# Mutating a helical minibinder against a MaoC-like protein

The target was a MaoC-like domain-containing protein from a Clostridiaceae bacterium, possibly one domain of a longer chain.

Target sequence: MYFEEYKIGTQYQVPTVQLTEQEIIDFAKKFDPRPLHIDHAEAAKSRFGGIIASGFHTISACWGEWVKMKIDAEHLVAGMRIDSAEWLKPVYPLDRLDGVVTIADKKILSKNKYGAVSFYLEVKNQNDDIALKITGTAMFKCQP

The site consisted mostly of loops. On the target, it took in Gln18, Ser46 to Ile51, Tyr92 to Arg96 and Asn125 to Asn127, along with the helical residues Glu21, His40, Ala41, Ala44 and Lys45. The binder was a 70-residue minibinder that met this surface with two helices.

Starting binder sequence: SSEQIRRLIRIIAELERMLRRAQRQLAQSDDPEEKENLRKFIARVQKDLRFYRKELQEEMDKNGGDSGDQ

Predicted starting complex, target first:
């Protein structure tokens, strides 16, 4: 979509994400190697009682399903920033994560050339608890 | 579908492994706070097992009656 085609308040349902325990461990060994995400004995001693997903894994998996929908694929110039991220509930193996993306804001960067669009992703688990809130901003081409 | 049945079987097997591990950890723990956290985790896993065992049974019933054989 061109910058002008995004409408603030439009919502898109993101495909469900479900992470296996092994996927959680494999991601964290590479990208967030804390005992809580990789070591069964240490995770069992924690307040969570078992392995939980890295917050970075949850962001990556849910945002990746949004990207696969290709709604923001055409005329994208670049990602600009993550404005905010909040992890509100732990994500356990096999939790069902359902995301909704809202077009949250738009700003002209260069008249008739580029604009910034802000996307708010809210992710709920199978209990309807919010597990993740993230807002990201990306640059798009304007219509010729 | 057969792919959905295989997926559900894998999920249930994973949950069963997680449950057995957590039950062993609970049996070996002598910390009351750790035990309470493990009991909550075990209850979560048991709830998920009930859900997916029901899903598997429903999916097998569909494939037994609804699999293109009809």
């Amino acid at each position: 979509m061109y910058f002008e085609e995004y409408k603030i308040g439009t919502q898109y349902q993101v495909p469900t994400v479900q992470l296996t325990e092994q996927e959680i461990i494999d991601f964290a060994k590479k990208f967030d190697p804390r005992p809580l995400h990789i070591d069964h004995a240490e995770a069992a001693k924690s307040r969570f009682g078992g392995i939980i997903a890295s917050g970075f894994h949850t962001i990556s998996a849910c945002w990746g399903e949004w990207v696969k929908m290709k709604i923001d694929a055409e005329h994208l110039v670049a990602g600009m920033r993550i404005d905010s991220a909040e992890w509100l509930k732990p994500v356990y193996p096999l939790d069902r994560l359902d995301g909704v993306v809202t077009i949250a804001d738009k700003k002209i960067l260069s008249k008739n050339k580029y604009g910034a669009v802000s996307f708010y992703l809210e992710v709920k688990n199978q209990n309807d608890d919010i597990a993740l809130k993230i807002t990201g901003t990306a640059m798009f081409k304007c219509q010729p | 579908s057969s792919e959905q049945i295989r997926r559900l079987i894998r999920i249930i097997a994973e949950l069963e492994r997680m449950l057995r591990r957590a039950q062993r950890q609970l049996a070996q723990s002598d910390d009351p706070e750790e035990k309470e956290n493990l009991r909550k985790f075990i209850a979560r896993v048991q709830k998920d097992l009930r859900f997916y065992r029901k899903e598997l049974q429903e999916e097998m019933d569909k494939n037994g009656g609804d699999s293109g054989d009809q």

Each candidate was made from the incumbent, the best design up to that point, and compared with it. All structures and binding changes described here were predicted by computation, not observed in experiments.

## R21E and Q25F

In the binder's first helix, Arg21 formed a salt bridge with target Glu21 and both touched and hydrogen-bonded to target His40. Gln25 bonded to the His40 backbone and touched target Ala44. With both mutated, the predicted effect was neutral, and the incumbent stayed.

The new glutamate still touched His40 but faced a like charge in target Glu21, while Phe25 lay against target His40, Ala41 and Ala44. The added nonpolar contact may have offset the lost polar bonds.

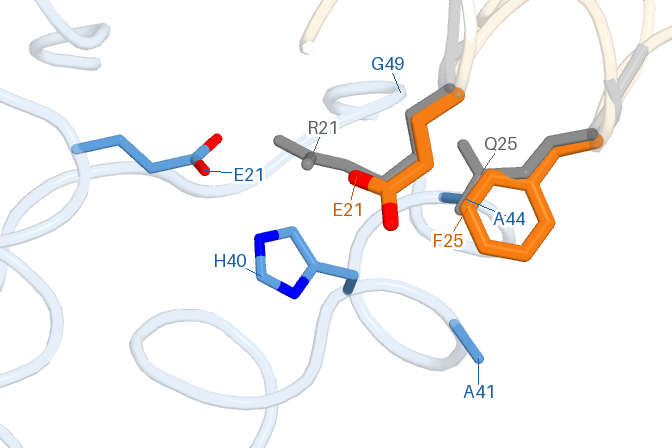
R21E and Q25F near target Glu21, His40, Ala41 and Ala44, with old side chains in gray, new ones in orange and target residues in blue. The close-ups each come from a single predicted structure, whose polar contacts are dashed; the text follows the consensus of the predictions, so the two can differ.

## R21H and L38F

This candidate replaced binder Arg21, the partner of target Glu21 and His40, together with Leu38, which rested on target Ala44 and Gly49 from the second helix. The pair was expected to reduce affinity sharply and was dropped.

The binder could no longer be placed reliably. Histidine lacks arginine's reach and phenylalanine needs more room than leucine, so either could have contributed.

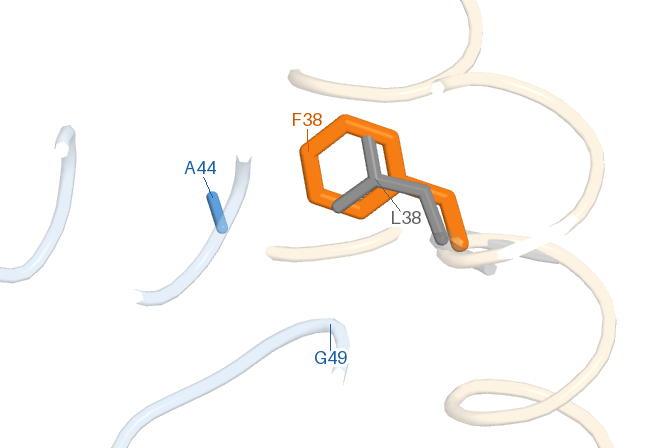
L38F beside target Ala44 and Gly49.

## E14S and F51E

Binder Glu14 touched target Thr20 and Leu94 and hydrogen-bonded to the backbone of target Glu21, while Phe51 lay against target Arg96. The modelled interface deteriorated when both were changed.

Ser14 only grazed Leu94, and Glu51 found no lasting partner, despite carrying a charge opposite to that of Arg96. Lost contact at either position could explain the decline.

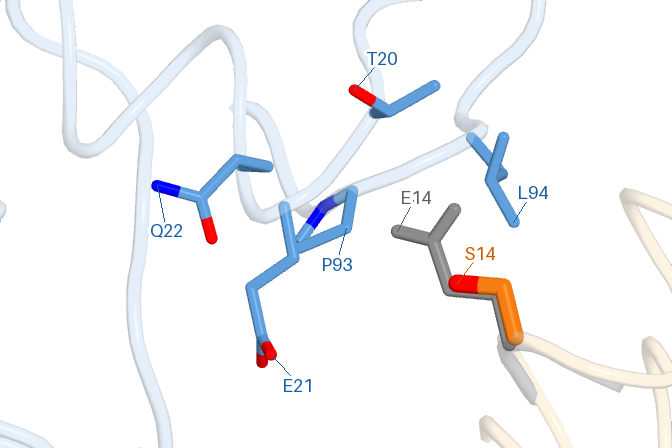
E14S near target Thr20, Glu21 and Leu94.

## F41Y and G65L

Phe41, in the binder's second helix, covered target Gly49, Gly50 and Tyr92. Gly65, farther along that helix, had no persistent contact with the target. The predicted effect of mutating both was positive, and this candidate became the incumbent.

Tyr41 kept the same partners and Leu65 stayed off the interface, so the contacts did not explain the gain. Leucine favors a helix more than glycine does and may have steadied the binder, but neither mutation was tried alone.

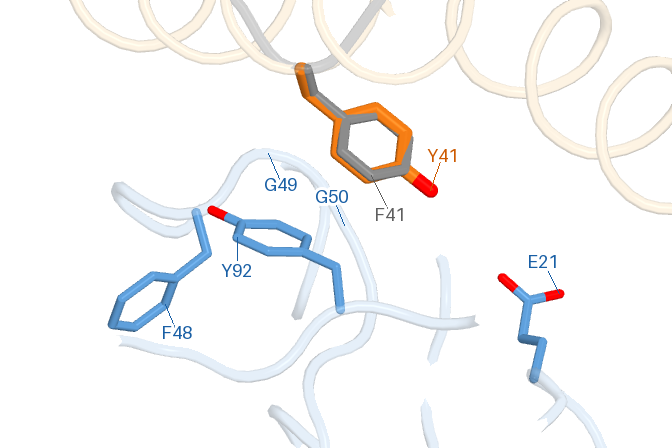
F41Y with target Gly49, Gly50 and Tyr92.

## I11T

Ile11, in the binder's first helix, leaned on target Leu94. Threonine here was expected to enhance affinity, and the mutation was carried forward.

Thr11 retained the Leu94 contact and added a hydrogen bond to target Gln18. Its methyl and hydroxyl groups apparently suited this border between nonpolar and polar surface. Elsewhere, binder Asn37 gained a bond to the target Ser46 backbone, Asp48 bonded to target Gln126, and Phe51 reached Gln126 too, while Gln25 left target Ala44. A small adjustment of the whole binder may therefore have contributed.

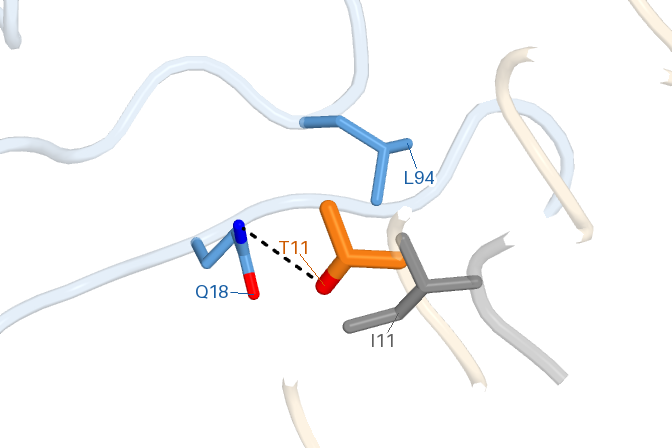
I11T beside target Gln18 and Leu94.

## R21Y and K47Y

Tyrosines replaced binder Arg21, which engaged target Glu21 and His40, and Lys47, which only brushed target Asn127. The modelled interface deteriorated severely.

Tyr21 touched His40 without arginine's salt bridge or hydrogen bond, and Tyr47 remained marginal. Binder Gln25 regained target Ala44, but Thr11, Gln25 and Asn37 lost their hydrogen bonds to the target. The contacts pointed toward position 21, although K47Y could not be excluded.

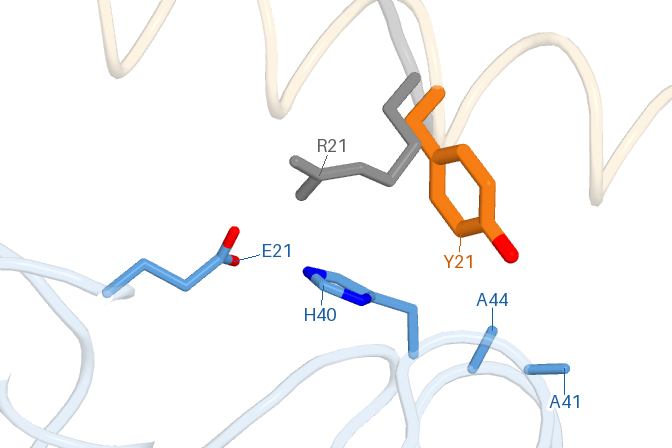
R21Y near target Glu21 and His40.

## R21G

This mutation removed the binder side chain that spanned target Glu21 and His40. Its predicted effect was negative, so arginine stayed.

Gly21 held neither partner, and a new contact between binder Asn37 and target Ser46 did not compensate. As a lone change, this supported a real contribution from Arg21, although glycine may also have loosened the helix. The earlier neutral result with glutamate might then have depended on the accompanying Phe25.

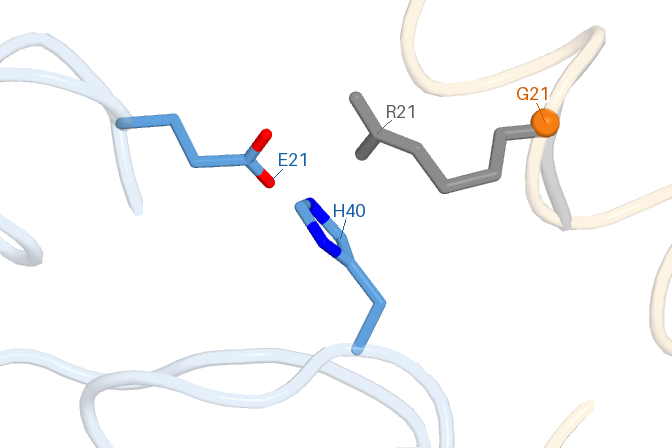
R21G opposite target Glu21 and His40.

## E34S and L38W

In the binder's second helix, Glu34 lay along target Lys45 and Leu38 touched target Ala44. Mutating them together was expected to reduce affinity greatly.

Ser34 lost contact with the target, while Trp38 still touched Ala44. Binder Asn37 traded target Ser46 and Arg47 for Ala44, and Gln25 lost its bond to the target His40 backbone. The large indole may have displaced its neighbors, though shortening Glu34 could also have mattered.

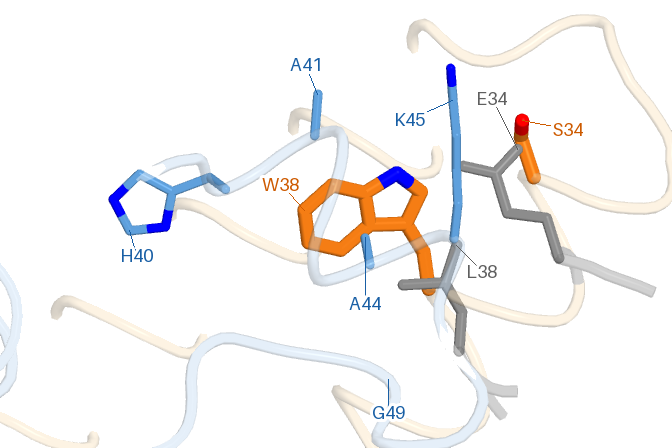
E34S and L38W near target Ala44, Lys45 and Gly49.

## L38H

Here binder Leu38, the neighbor of target Ala44, was changed alone. The modelled interface deteriorated, and leucine was retained.

His38 still met Ala44, but binder Arg21 and Gln25 both lost their hydrogen bonds to target His40. A rigid, polar ring probably fitted poorly against this small nonpolar patch and disturbed the adjacent helix. That reading also fitted the paired phenylalanine and tryptophan results.

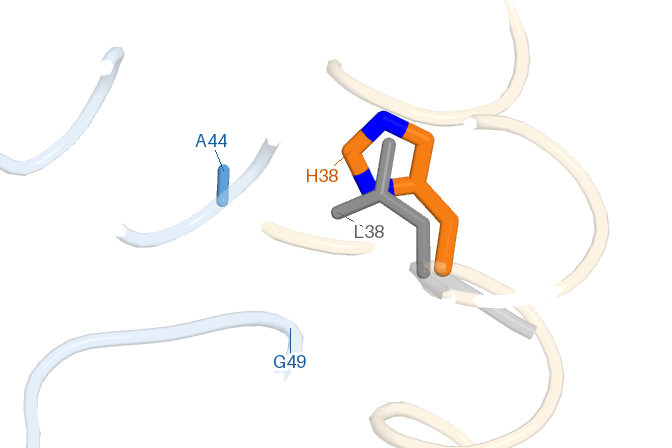
L38H beside target Ala44 and Gly49.

## R44L

Binder Arg44 ran along target Tyr92 and ended in a salt bridge with target Asp95. For leucine, the predicted effect was negative.

Leu44 preserved the Tyr92 contact but could not pair with Asp95, suggesting that the charge mattered. Arginine may also have eased the repulsion between Asp95 and the binder's nearby Asp48.

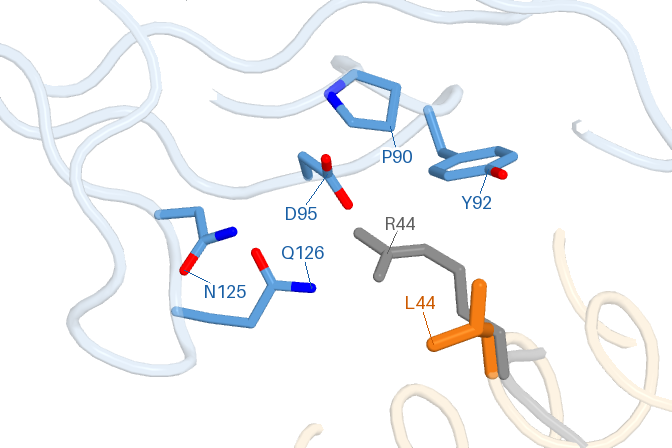
R44L with target Tyr92 and Asp95.

## Q25V and Y52S

Binder Gln25 hydrogen-bonded to the target His40 backbone. At the opposite end of the site, Tyr52 bonded to target Gln18 and to the backbones of target Leu94 and Arg96. This pair of mutations was expected to reduce affinity by a wide margin.

Val25 touched target Ala44, while Ser52 made no sustained contact. Binder Lys47 gained a bond to target Asn127, but Thr11 and Asn37 lost their hydrogen bonds and Phe51 left Arg96. Serine was probably too short to stand in for tyrosine, though its share of the damage was not isolated.

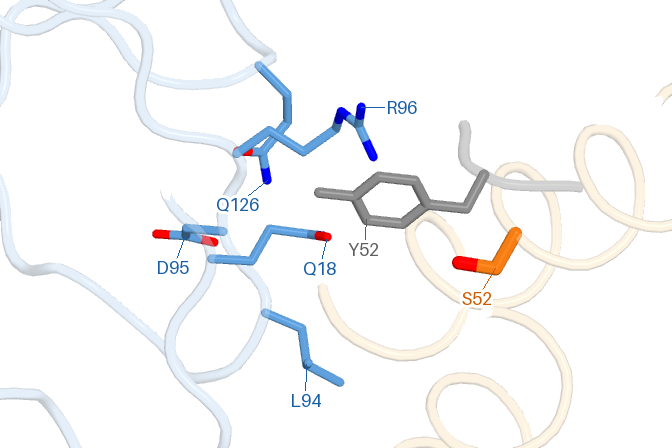
Y52S near target Gln18, Leu94 and Arg96.

## F51L

The ring of binder Phe51 rested against target Arg96 and Gln126. With leucine, the modelled interface was about as good as before, and the incumbent stood.

Leu51 kept only Gln126, and binder Tyr52 lost its bond to target Gln18. Neither the ring's contact with Arg96 nor that bond appeared essential.

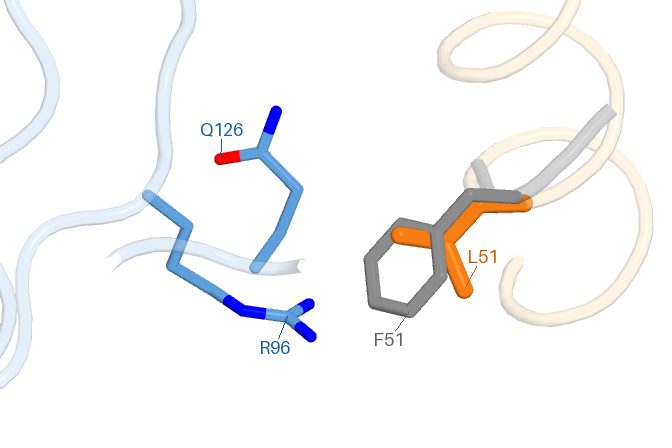
F51L beside target Arg96 and Gln126.

## N37F and Y41M

Binder Asn37 bonded to the target Ser46 backbone and touched target Arg47. One turn along, Tyr41 covered target Gly49, Gly50 and Tyr92. The predicted effect of replacing both was strongly negative.

No dependable binding arrangement emerged, so new contacts could not be assigned. Phenylalanine cannot make asparagine's side-chain hydrogen bond, and methionine lacks a flat face to lay over the glycines. Either loss might have unsettled the binder.

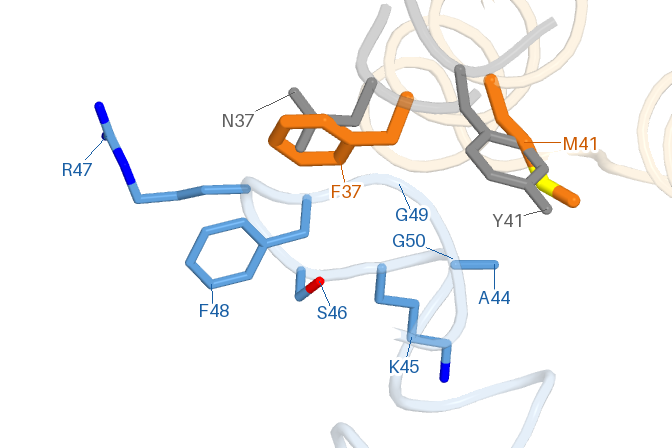
N37F and Y41M along the target loop from Ser46 to Gly50.

## F51M

Binder Phe51, still against target Arg96 and Gln126, was next changed to methionine. Affinity was expected to remain roughly unchanged, and phenylalanine stayed.

Like leucine, Met51 touched only Gln126, and this time binder Tyr52 lost its bond to the Arg96 backbone. The position seemed to accept several sizable nonpolar side chains.

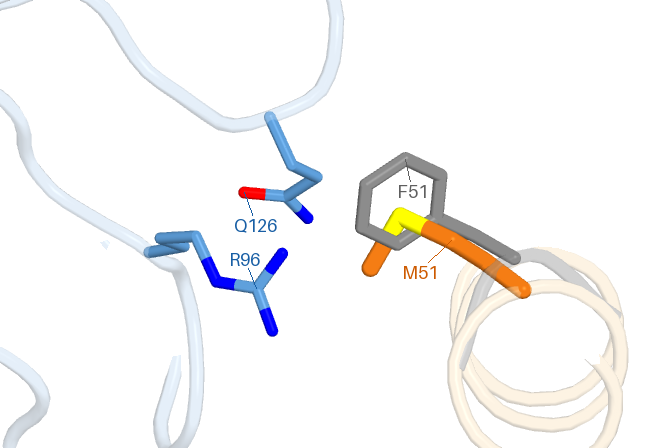
F51M beside target Arg96 and Gln126.

## M18I and V45L

Met18, in the binder's first helix, touched target Pro93, whereas Val45 in the second had no regular target partner. The modelled interface improved with these mutations, and both entered the incumbent.

Ile18 kept Pro93 and also met target Glu21, while Leu45 remained out of contact. The branched isoleucine may have fitted more snugly, or leucine may have stabilized its helix. The two were not tested separately.

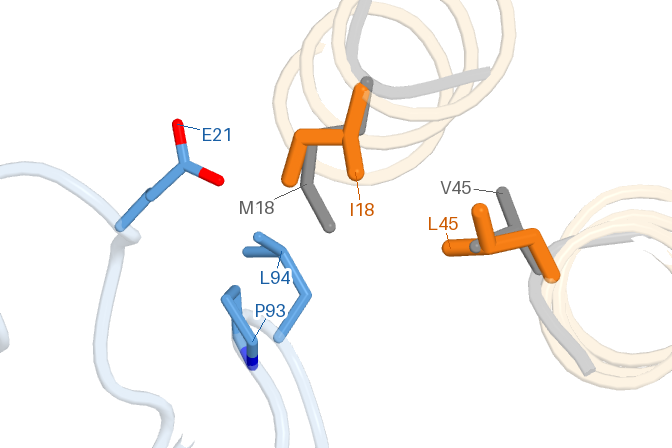
M18I and V45L near target Glu21, Pro93 and Leu94.

## R17Q and L38A

Binder Arg17 made only glancing contact with target Glu21, and Leu38 sat against target Ala44 and Gly49. The predicted effect of the pair was negligible, so neither mutation was adopted.

Both new side chains fell out of contact, and binder Asn37 lost its bond to the target Ser46 backbone. Unless R17Q masked a loss, position 38 tolerated a smaller side chain more readily than a ring.

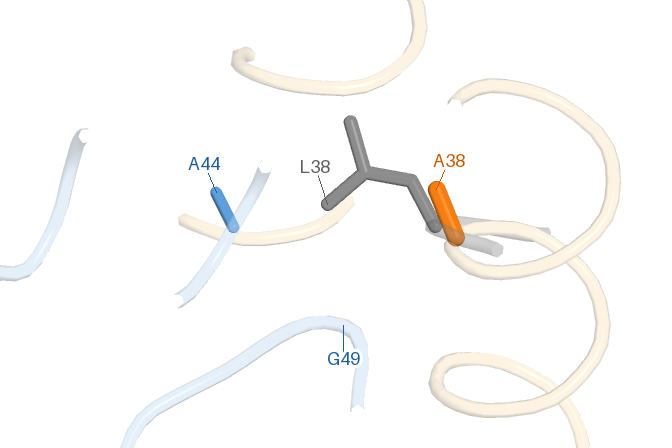
L38A opposite target Ala44 and Gly49.

## Y41L and R44Y

Binder Tyr41 lay over target Gly49, Gly50 and Tyr92, and Arg44 shared Tyr92 while pairing with target Asp95. With both mutated, the modelled interface deteriorated drastically.

The binder's placement became too uncertain to read contacts from. Losing the salt bridge probably hurt, as it had seemed to with R44L, and removing the ring at position 41 may have added to the damage.

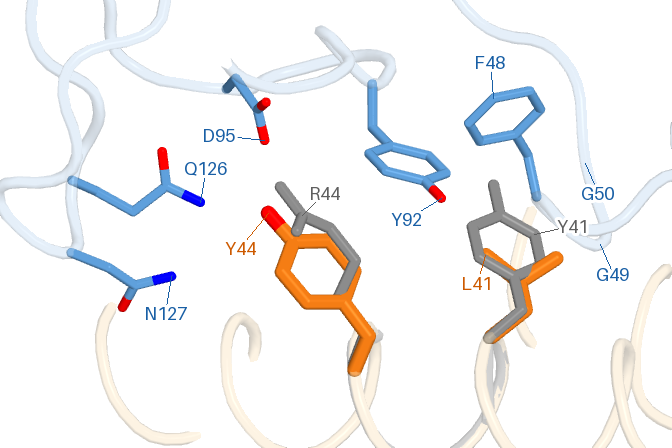
Y41L and R44Y, laid onto the incumbent's pose, near target Gly49, Gly50, Tyr92 and Asp95.

## The resulting design

The best design overall carried I11T, M18I, F41Y, V45L and G65L. Its interface was modelled with confidence and was expected to give much higher affinity than the starting one.

Final binder sequence: SSEQIRRLIRTIAELERILRRAQRQLAQSDDPEEKENLRKYIARLQKDLRFYRKELQEEMDKNGLDSGDQ

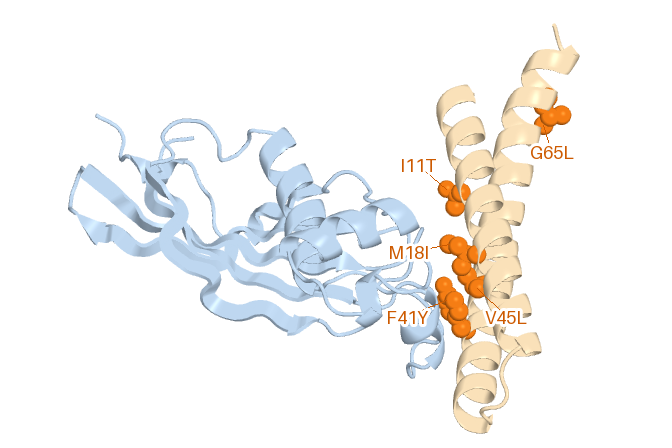
The whole final complex, with the target in pale blue, the binder in pale orange and the side chains that differed from the start as orange spheres.

## What this target wants from a binder

On the binder's first helix, the predictions favored a small hydroxyl-bearing residue at position 11, where threonine reached both target Gln18 and Leu94. Nonpolar Leu15 and Ile18 covered target Leu94 and Pro93. Arginine at 21 suited target Glu21 and His40, and its replacement was tolerated only alongside Phe25.

On the second helix, they most clearly favored arginine at 44, against target Tyr92 and Asp95. Evidence from paired mutations also supported an aromatic ring at 41 over target Gly49 and Gly50, asparagine at 37 for the target Ser46 backbone, and tyrosine at 52 for the target Leu94 and Arg96 backbones. Position 38 did best with leucine or alanine, while 51 accepted phenylalanine, leucine or methionine. Leucines at 45 and 65 accompanied predicted gains without touching the target.

The predictions argued against rings at position 38, against removing either interface arginine at 21 or 44 without compensation, and, less certainly, against shortening Glu14, Glu34 or Tyr52 to serine.